# Sequence changes in a nanobody against an HPr family phosphocarrier protein

The target is an HPr family phosphocarrier protein from Eubacteriales.

Target sequence: MVSKEFTINNELGLHMRPASLLSQMAAKYQSNITVKYNGKDFNCKSVMLLMTALIKKGSEIELVCDGPDEAEALEALSAFIDSGMGD

Starting nanobody, the first parent sequence, numbered sequentially along the chain: EVQLVESGGGLVQAGGSLGLSCSASGLTISDYSQGWYRQAPGKQREFVARITRRGRIGYADTVKGRFTISRDNAKNTVYLQMNSLKPEDTAVYYCSSISLSVDLYWGQGTLVTVSS

Structure prediction before any mutation:
Amino acid sequence: MVSKEFTINNELGLHMRPASLLSQMAAKYQSNITVKYNGKDFNCKSVMLLMTALIKKGSEIELVCDGPDEAEALEALSAFIDSGMGD
Amino acid sequence: EVQLVESGGGLVQAGGSLGLSCSASGLTISDYSQGWYRQAPGKQREFVARITRRGRIGYADTVKGRFTISRDNAKNTVYLQMNSLKPEDTAVYYCSSISLSVDLYWGQGTLVTVSS
């Protein structure tokens, strides 16, 4: 199990476009991938669940990867979050 | 075959400056988001700077005001100008490219050592 914290800098937060792209990338990995926000856990592979989190600009989240490819998943998803997730 | 090749690393005294380059082949950098990362001994790789496909720039708080990312699309090259260097900036610096289809590429890294 590996994890890393991020501040979401997208102007509209984790809205449909970044949420869709993030979940699409997460789906490439076998690991369980969880976004932790405000004491709740959201399946990163589900756009619908990510959208329910209402993650806004400036929000702090924790990305947790747990599985056989957890290190690769965390590296790639971290780079994607850092890249602005398509915004 | 995609390759990202960093250059410009070396030894520099604290307070000094150093310019890094990342030359890309096998991809067109204007179609990708470009990033710089660094990894100090015993630490996780950390984000330093990004320039998005559309040219939006972001920096880690620890380097803001001292480092400048830029790119030259005609030369297919990304740059990191590092000013006011501190011993804490000592690390292997990596460039990265990531597409909207989430293809991720890394360079081999270039070592920057900042001595006091």

Structures and outcomes alike are computed, not measured: the effect of each mutation is inferred from how a structure prediction model rates the interface.

## S101N

The S101N mutation, in the third binding loop (CDR3), leaves predicted binding about where it was. In the parent sequence, S101 meets the target through its backbone, which hydrogen-bonds to the target's K28. N101 keeps that bond. Serine and asparagine are both small, polar and uncharged, and the contact does not depend on the side chain, which probably explains why the exchange matters so little. With no predicted gain, the parent sequence keeps S101.

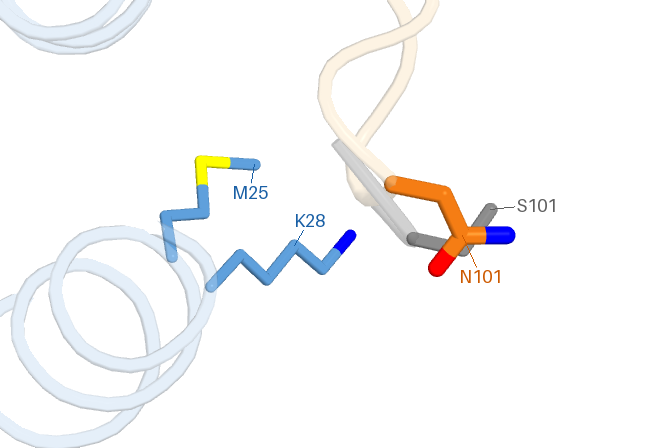
Close-up of S101N, with the old side chain in gray, the new one in orange and the target's M25 and K28 in blue. Only one of the repeated predictions is pictured each time, with dashes for its possible hydrogen bonds; only those that persist from model to model count as bonds in the text.

## S33N + R50L + T52N

This step combines S33N in CDR1 with R50L and T52N in CDR2, and the calculation strongly disfavors the set. In the parent sequence, R50 does the most work of the three: its side chain hydrogen-bonds to the backbone of the target's D82 and packs against D82 and S83. S33 and T52 only graze S83. With all three changed, the model no longer settles on a dependable placement, so no new contacts can be read. Leucine cannot replace arginine's positive charge beside an acidic residue, which may contribute, but the step does not separate the three mutations. None is kept.

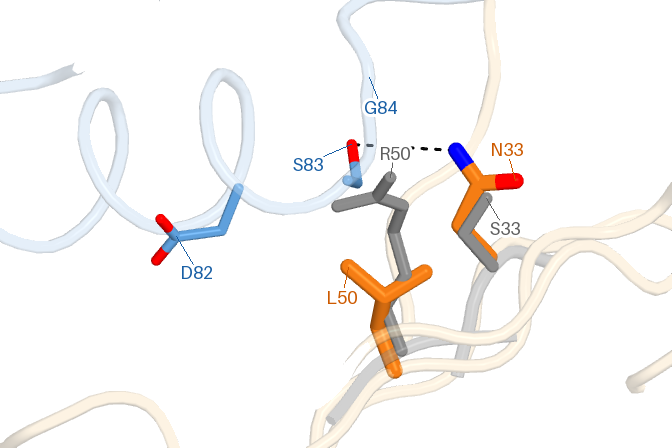
Close-up of R50L and S33N, with the target's D82, S83 and G84.

## T52Y + L100E + S101I

T52Y in CDR2 joins L100E and S101I in CDR3, and the modelled interface deteriorates severely. Before the change, T52 lies at the edge of the target's S83, L100 makes light contact with R17, L21 and G86, and the backbone of S101 bonds to K28. Afterwards the predicted complex is too uncertain to show what replaces these contacts. One plausible factor is L100E, which puts a charged group where a greasy side chain had been, near the target's L21. The mutations arrive together, however, so the blame cannot be assigned. The parent sequence is unchanged.

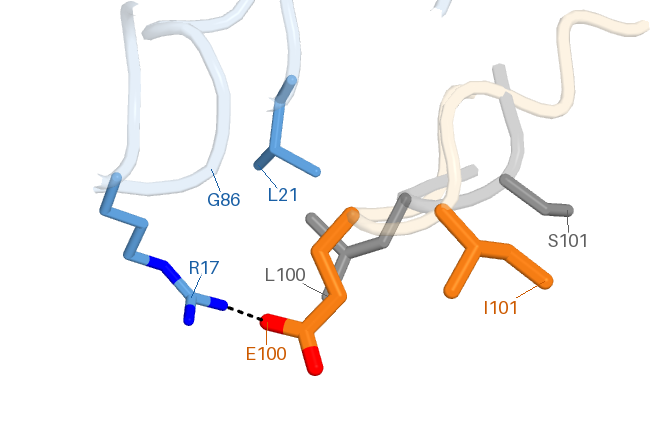
Close-up of L100E and S101I, with the target's R17, L21 and G86.

## S101M

With S101M, again in CDR3, the calculation sees no real difference from the parent sequence. The contacts do shift: the backbone bond from S101 to the target's K28 is gone, and M101 merely brushes that lysine. Since the predicted outcome holds steady without the bond, the bond itself probably carries little weight. A longer, greasier side chain is evidently tolerated here, but it earns nothing. S101 stays.

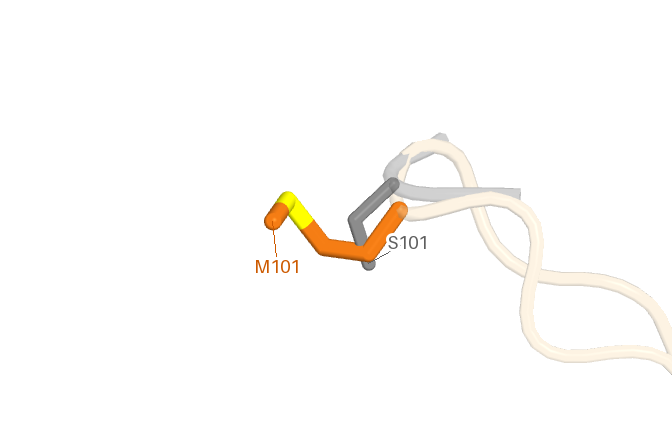
Close-up of S101M, in which no target residue is close enough to be drawn.

## S33L + I98V + S101N

S33L in CDR1, I98V in CDR3 and S101N in CDR3 are made together, and binding is predicted to be far weaker. I98 packs on the target's F80 in the parent sequence, while S33 sits lightly against S83 and S101 bonds to K28 through its backbone. None of these contacts can be traced in the new model, which lacks a trustworthy arrangement of the two proteins. S101N is neutral when made alone, so suspicion falls on S33L, I98V or their combination. Valine is smaller than isoleucine and may fill the space beside F80 less well, but that remains a guess. Nothing is carried forward.

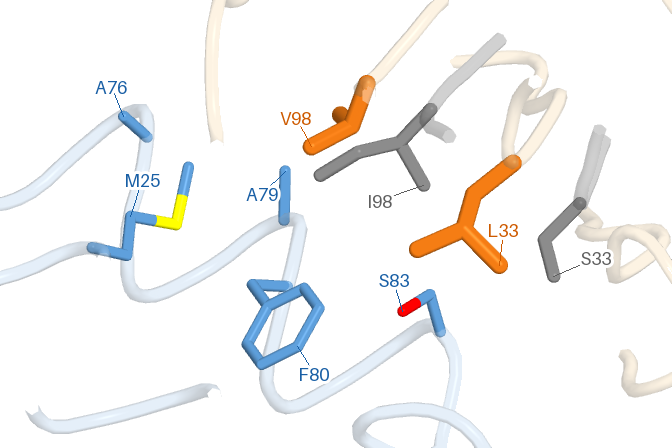
Close-up of I98V and S33L, with the target's M25, A76, A79, F80 and S83.

## S33T + R56V + L104H

This step changes one residue in each binding loop: S33T in CDR1, R56V in CDR2 and L104H in CDR3. It brings a large predicted loss. In the parent sequence, the side chain of R56 hydrogen-bonds to the backbone of the target's D87, and L104 packs against A76 and A79. Valine cannot make the first contact, and histidine is more polar than the leucine that makes the second. Either change could hurt, but the model gives no reliable view of the altered interface, and the three effects remain tangled. The parent sequence stands.

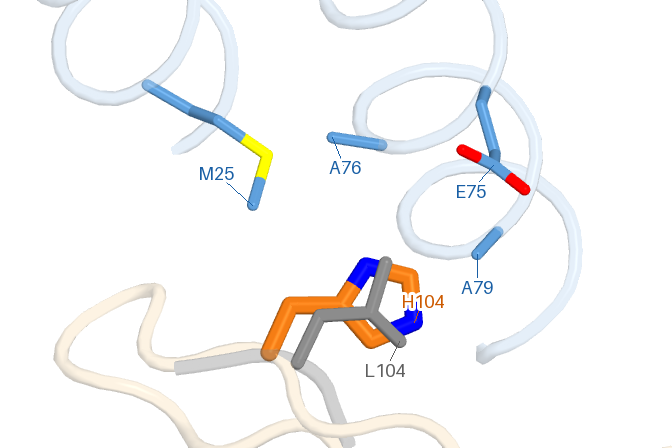
Close-up of L104H, with the target's M25, E75, A76 and A79.

## S33L + L100E + S101K

S33L in CDR1, combined with L100E and S101K in CDR3, is predicted to bind more weakly than the parent sequence, a plain loss rather than a severe one. The positions involved begin with modest contacts: S33 beside the target's S83, L100 at the margins of R17, L21 and G86, and S101 bonded to K28 by its backbone. The new model is too unsure of itself to show their replacements. S101K adds a positive charge close to the target's own K28, so repulsion is a possible contributor, though not one this step isolates. All three mutations are dropped.

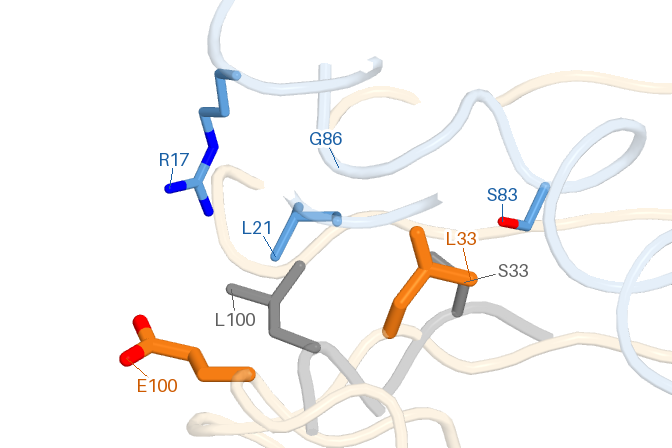
Close-up of L100E and S33L, with the target's R17, L21, S83 and G86.

## R50Y

R50Y, a single mutation in CDR2, is strongly disfavored by the calculation. It removes the arginine whose side chain hydrogen-bonds to the backbone of the target's D82 and packs on D82 and S83. Tyrosine is large and can form hydrogen bonds, yet the model finds no convincing placement with it. The likeliest reason is charge: tyrosine is neutral, whereas arginine is positive and sits beside an acidic residue. Because nothing else changes, the predicted loss belongs to this position. R50 is retained.

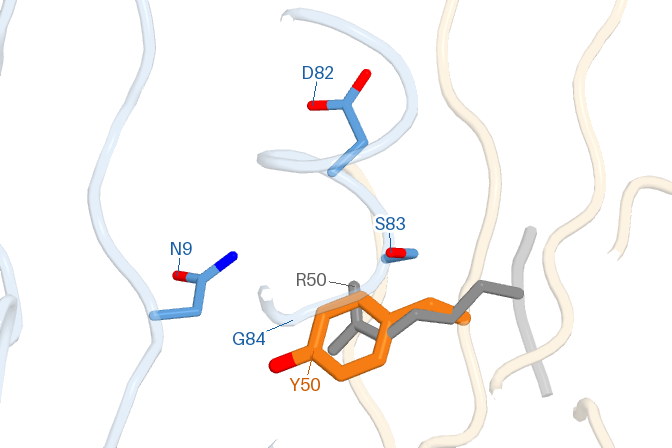
Close-up of R50Y, with the target's N9, D82, S83 and G84.

## T28D + I29F + L100R

T28D and I29F in CDR1 are paired with L100R in CDR3, and the modelled interface is plainly worse. T28 and I29 have no lasting contact with the target in the parent sequence, while L100 lightly touches R17, L21 and G86. L100R brings a positive charge towards the target's R17, so like-charge repulsion may play a part. The evidence stops there, because the resulting complex is not modelled with confidence and the mutations are not tested apart. The parent sequence remains as it was.

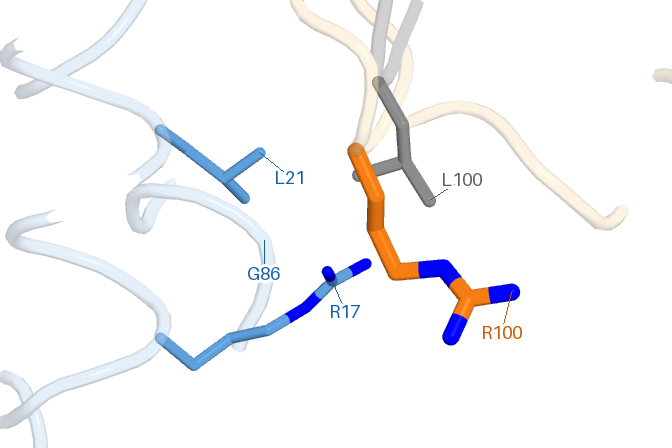
Close-up of L100R, with the target's R17, L21 and G86.

## R56K

R56K, in CDR2, makes no appreciable difference to predicted binding. The side chain of R56 hydrogen-bonds to the backbone of the target's D87, but K56 only skims that residue. Elsewhere, the binder's framework residue W106 no longer packs on the target's E75. Lysine keeps the positive charge near acidic D87, which may be enough to offset these losses. The result is a tie, so R56 stays in the parent sequence.

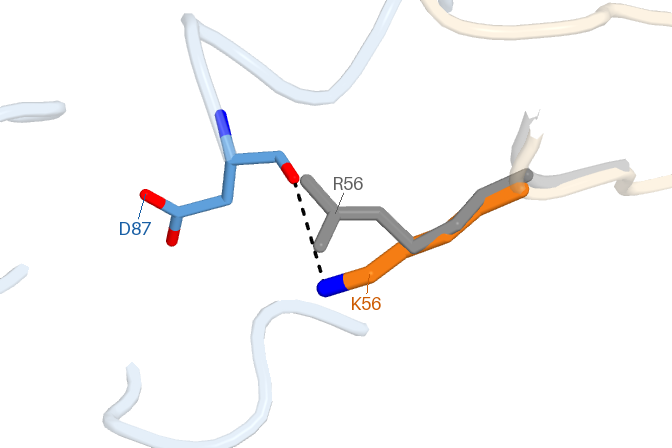
Close-up of R56K, with the target's D87.

## L104F

A single CDR3 mutation, L104F, produces a large predicted loss. L104 packs against two small target residues, A76 and A79. Phenylalanine is also hydrophobic, so greasiness alone does not distinguish the two. Size and shape do: the bulkier aromatic ring probably does not fit in the space leucine occupies. The model offers no firm position for F104, so this clash is inferred rather than seen. L104 is kept.

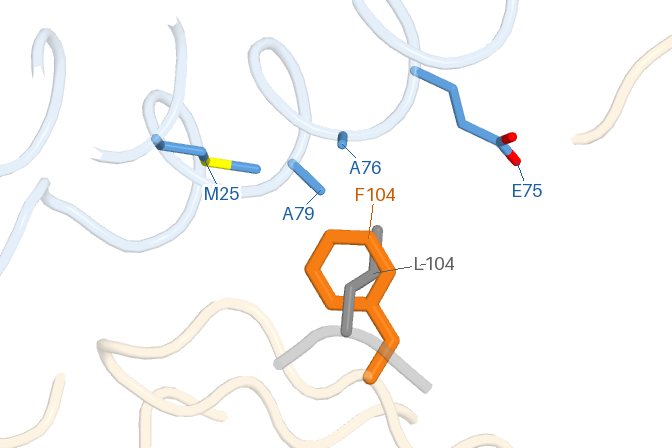
Close-up of L104F, with the target's M25, E75, A76 and A79.

## S101P

S101P, in CDR3, is predicted to diminish binding, and plainly so. The parent's backbone bond from S101 to the target's K28 can no longer be identified, nor can any dependable contact for P101. Loss of that bond is a poor explanation by itself, since S101M also loses it at no predicted cost. Proline's rigidity is a better candidate, because it restricts the shapes the loop can adopt. The parent sequence keeps its serine.

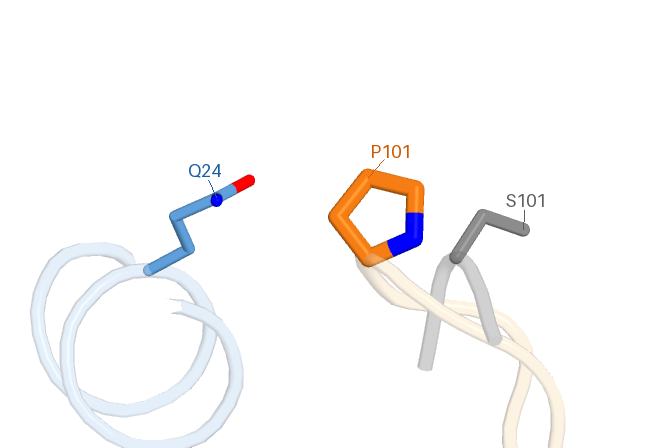
Close-up of S101P, with the target's Q24.

## V102F

V102F, in CDR3, brings a large predicted gain. V102 packs on the target's M25, K28 and F80. F102 still packs on M25 and F80, gives up K28, and adds L21 and Q24. Two changes appear elsewhere: the binder's R54 comes close to the target's R17, a pairing of like charges, and W106 loses its packing on E75. Neither looks helpful, so the gain probably comes from the larger aromatic side chain covering more of this mostly hydrophobic patch. F102 is carried forward into a new parent sequence.

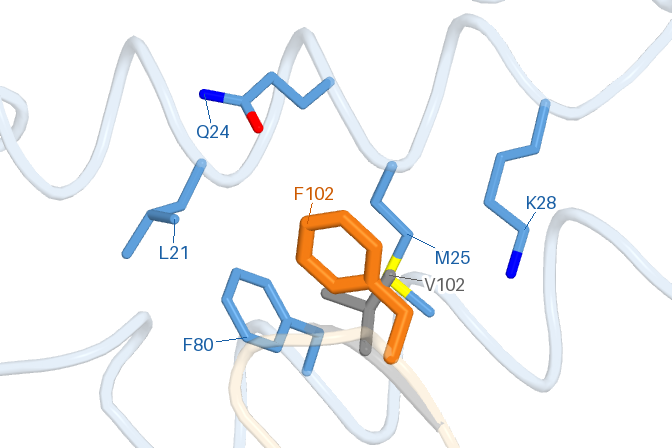
Close-up of V102F, with the target's L21, Q24, M25, K28 and F80.

## F102Q

F102Q changes the same CDR3 position, now in the new parent sequence, and binding is predicted to be far weaker. The contacts are not simply lost. Q102 still packs on the target's M25 and F80, and its side chain hydrogen-bonds to the backbone of L21 and to K28. L100 also gains packing on G86. Even so, the calculation comes down heavily against it. Glutamine is polar and lacks an aromatic ring, and the added hydrogen bonds apparently do not compensate for that among hydrophobic neighbors. F102 stays.

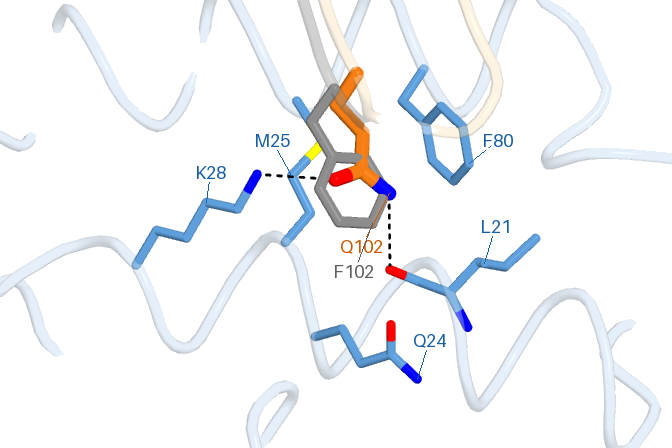
Close-up of F102Q, with the target's L21, Q24, M25, K28 and F80.

## R53L

With R53L, in CDR2, the design is predicted to bind more tightly, by a clear margin. R53 lies close to the target's R17, so two positive charges face each other. L53 has no steady contact with the target at all, which suggests that the benefit comes from removing repulsion rather than from adding a contact. Nearby, R54 now packs on the target's acidic D87. L53 joins F102 in the parent sequence.

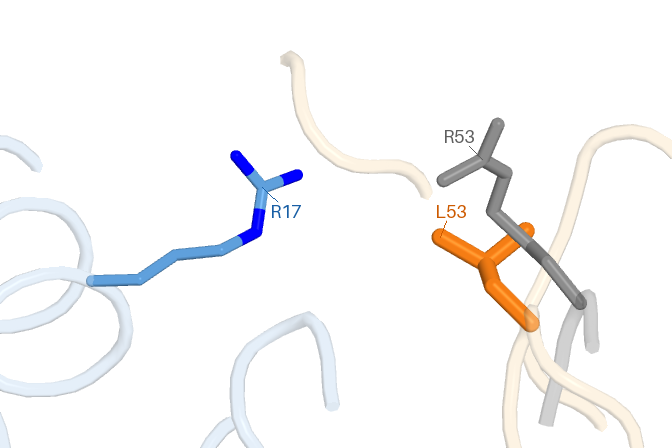
Close-up of R53L, with the target's R17.

## S33K + R54N + F102V

S33K in CDR1, R54N in CDR2 and F102V in CDR3 are introduced together, and the predicted loss is large. In the parent sequence, S33 packs on the target's S83, R54 on D87, and F102 on L21, Q24, M25 and F80. The new complex has no well-defined interface to compare. F102V undoes a mutation that gave a large predicted gain by itself, so it is a likely contributor. Losing the positive charge of R54 beside D87 might add to the damage, but the step cannot apportion it. None of the three is adopted.

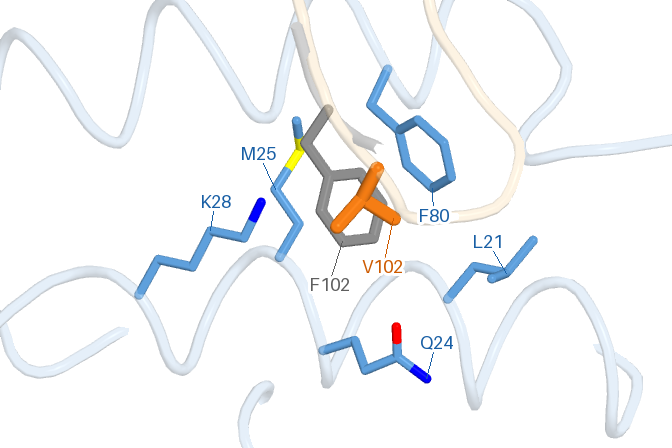
Close-up of F102V, with the target's L21, Q24, M25, K28 and F80.

## I29V + S33A + S99G

I29V and S33A in CDR1, together with S99G in CDR3, give a clear predicted gain. The direct contacts hardly move: position 29 still has no steady contact with the target, A33 packs on S83 as S33 did, and G99 lightly touches F80 as S99 did. The visible difference is at L100, which now packs on the target's L21. All three new side chains are smaller than the old ones, which may let the loops settle slightly differently, but the contacts do not establish this or show which mutation matters. V29, A33 and G99 all enter the parent sequence.

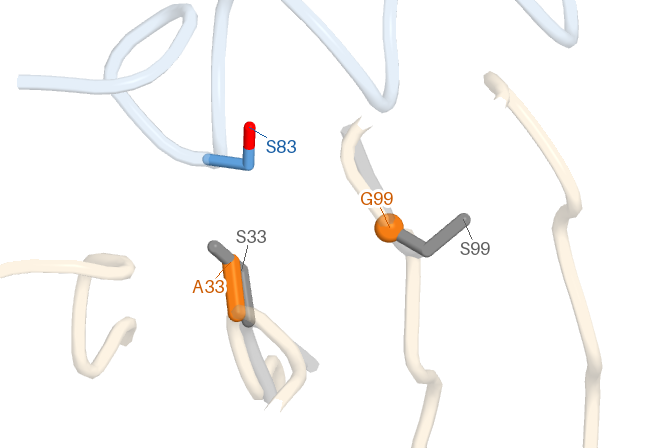
Close-up of S33A and S99G, with the target's S83.

## F102L

F102L, in CDR3, is disfavored by the calculation, with a plain loss. L102 packs on the target's Q24, M25, K28 and F80, and its backbone hydrogen-bonds to K28. I98 also gains packing on M25. Against this, position 102 no longer packs on L21, and A33 loses its contact with S83. Leucine is hydrophobic but smaller than phenylalanine and not aromatic, so it probably covers the patch less completely. F102 remains in the parent sequence.

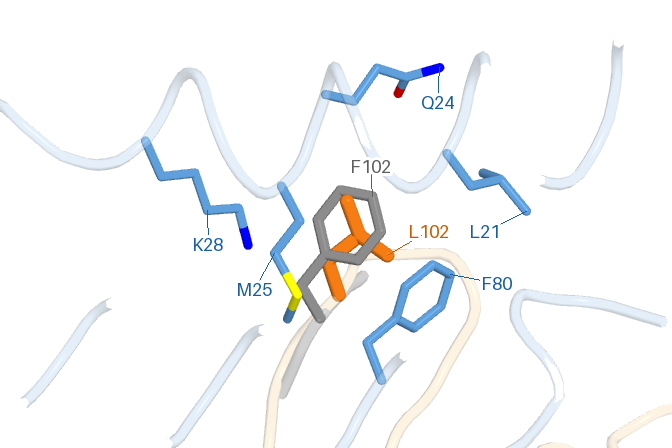
Close-up of F102L, with the target's L21, Q24, M25, K28 and F80.

## The final sequence

The best design overall is the parent sequence as it now stands, carrying I29V, S33A, R53L, S99G and V102F. It is predicted to bind far more tightly than the starting nanobody, and its modelled interface is confident. Whether it binds in reality is unknown.

Final nanobody sequence: EVQLVESGGGLVQAGGSLGLSCSASGLTVSDYAQGWYRQAPGKQREFVARITLRGRIGYADTVKGRFTISRDNAKNTVYLQMNSLKPEDTAVYYCSSIGLSFDLYWGQGTLVTVSS

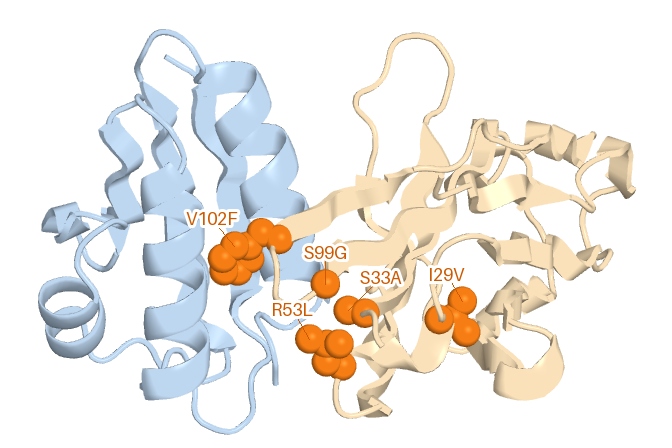
The whole final complex, with the target in pale blue, the binder in pale orange and the side chains that differ from the start shown as orange spheres.

## What this target wants from a binder

The predictions favor a large aromatic side chain at binder position 102, set against the target's L21, Q24, M25 and F80. Phenylalanine outranks valine, leucine and glutamine there. Glutamine's failure suggests that extra hydrogen bonds are a poor trade for hydrophobic, aromatic cover.

Beside this patch, position 104 favors leucine against the target's small A76 and A79. Phenylalanine alone is strongly disfavored, probably because of its bulk, and histidine appears only in a losing combination. I98 adds packing on F80 and A79. Valine there is untested by itself.

The target's acidic edge, formed by E75, D82 and D87, suits positive and hydrogen-bonding side chains. R50 is the best supported, since tyrosine in its place brings a large predicted loss. In the final model, framework residues also contribute: R45 forms a salt bridge with E75, Y37 hydrogen-bonds to D82, and F47 packs on D82. At position 56, arginine and lysine rank alike, so a positive charge seems sufficient.

Positive charge is less welcome near the target's R17. Replacing R53 with leucine is favored although the leucine makes no steady contact. At position 100, which packs on L21 in the final model, leucine is the sensible choice, but glutamate and arginine fail there only alongside other mutations.

Position 101 accepts serine, asparagine or methionine with little change, but proline is best avoided. At position 33, beside S83, alanine belongs to a favored combination, while asparagine, leucine, threonine and lysine appear only in disfavored ones. That pattern hints at a preference for small side chains without proving it. The separate contributions of V29, A33 and G99 remain unknown.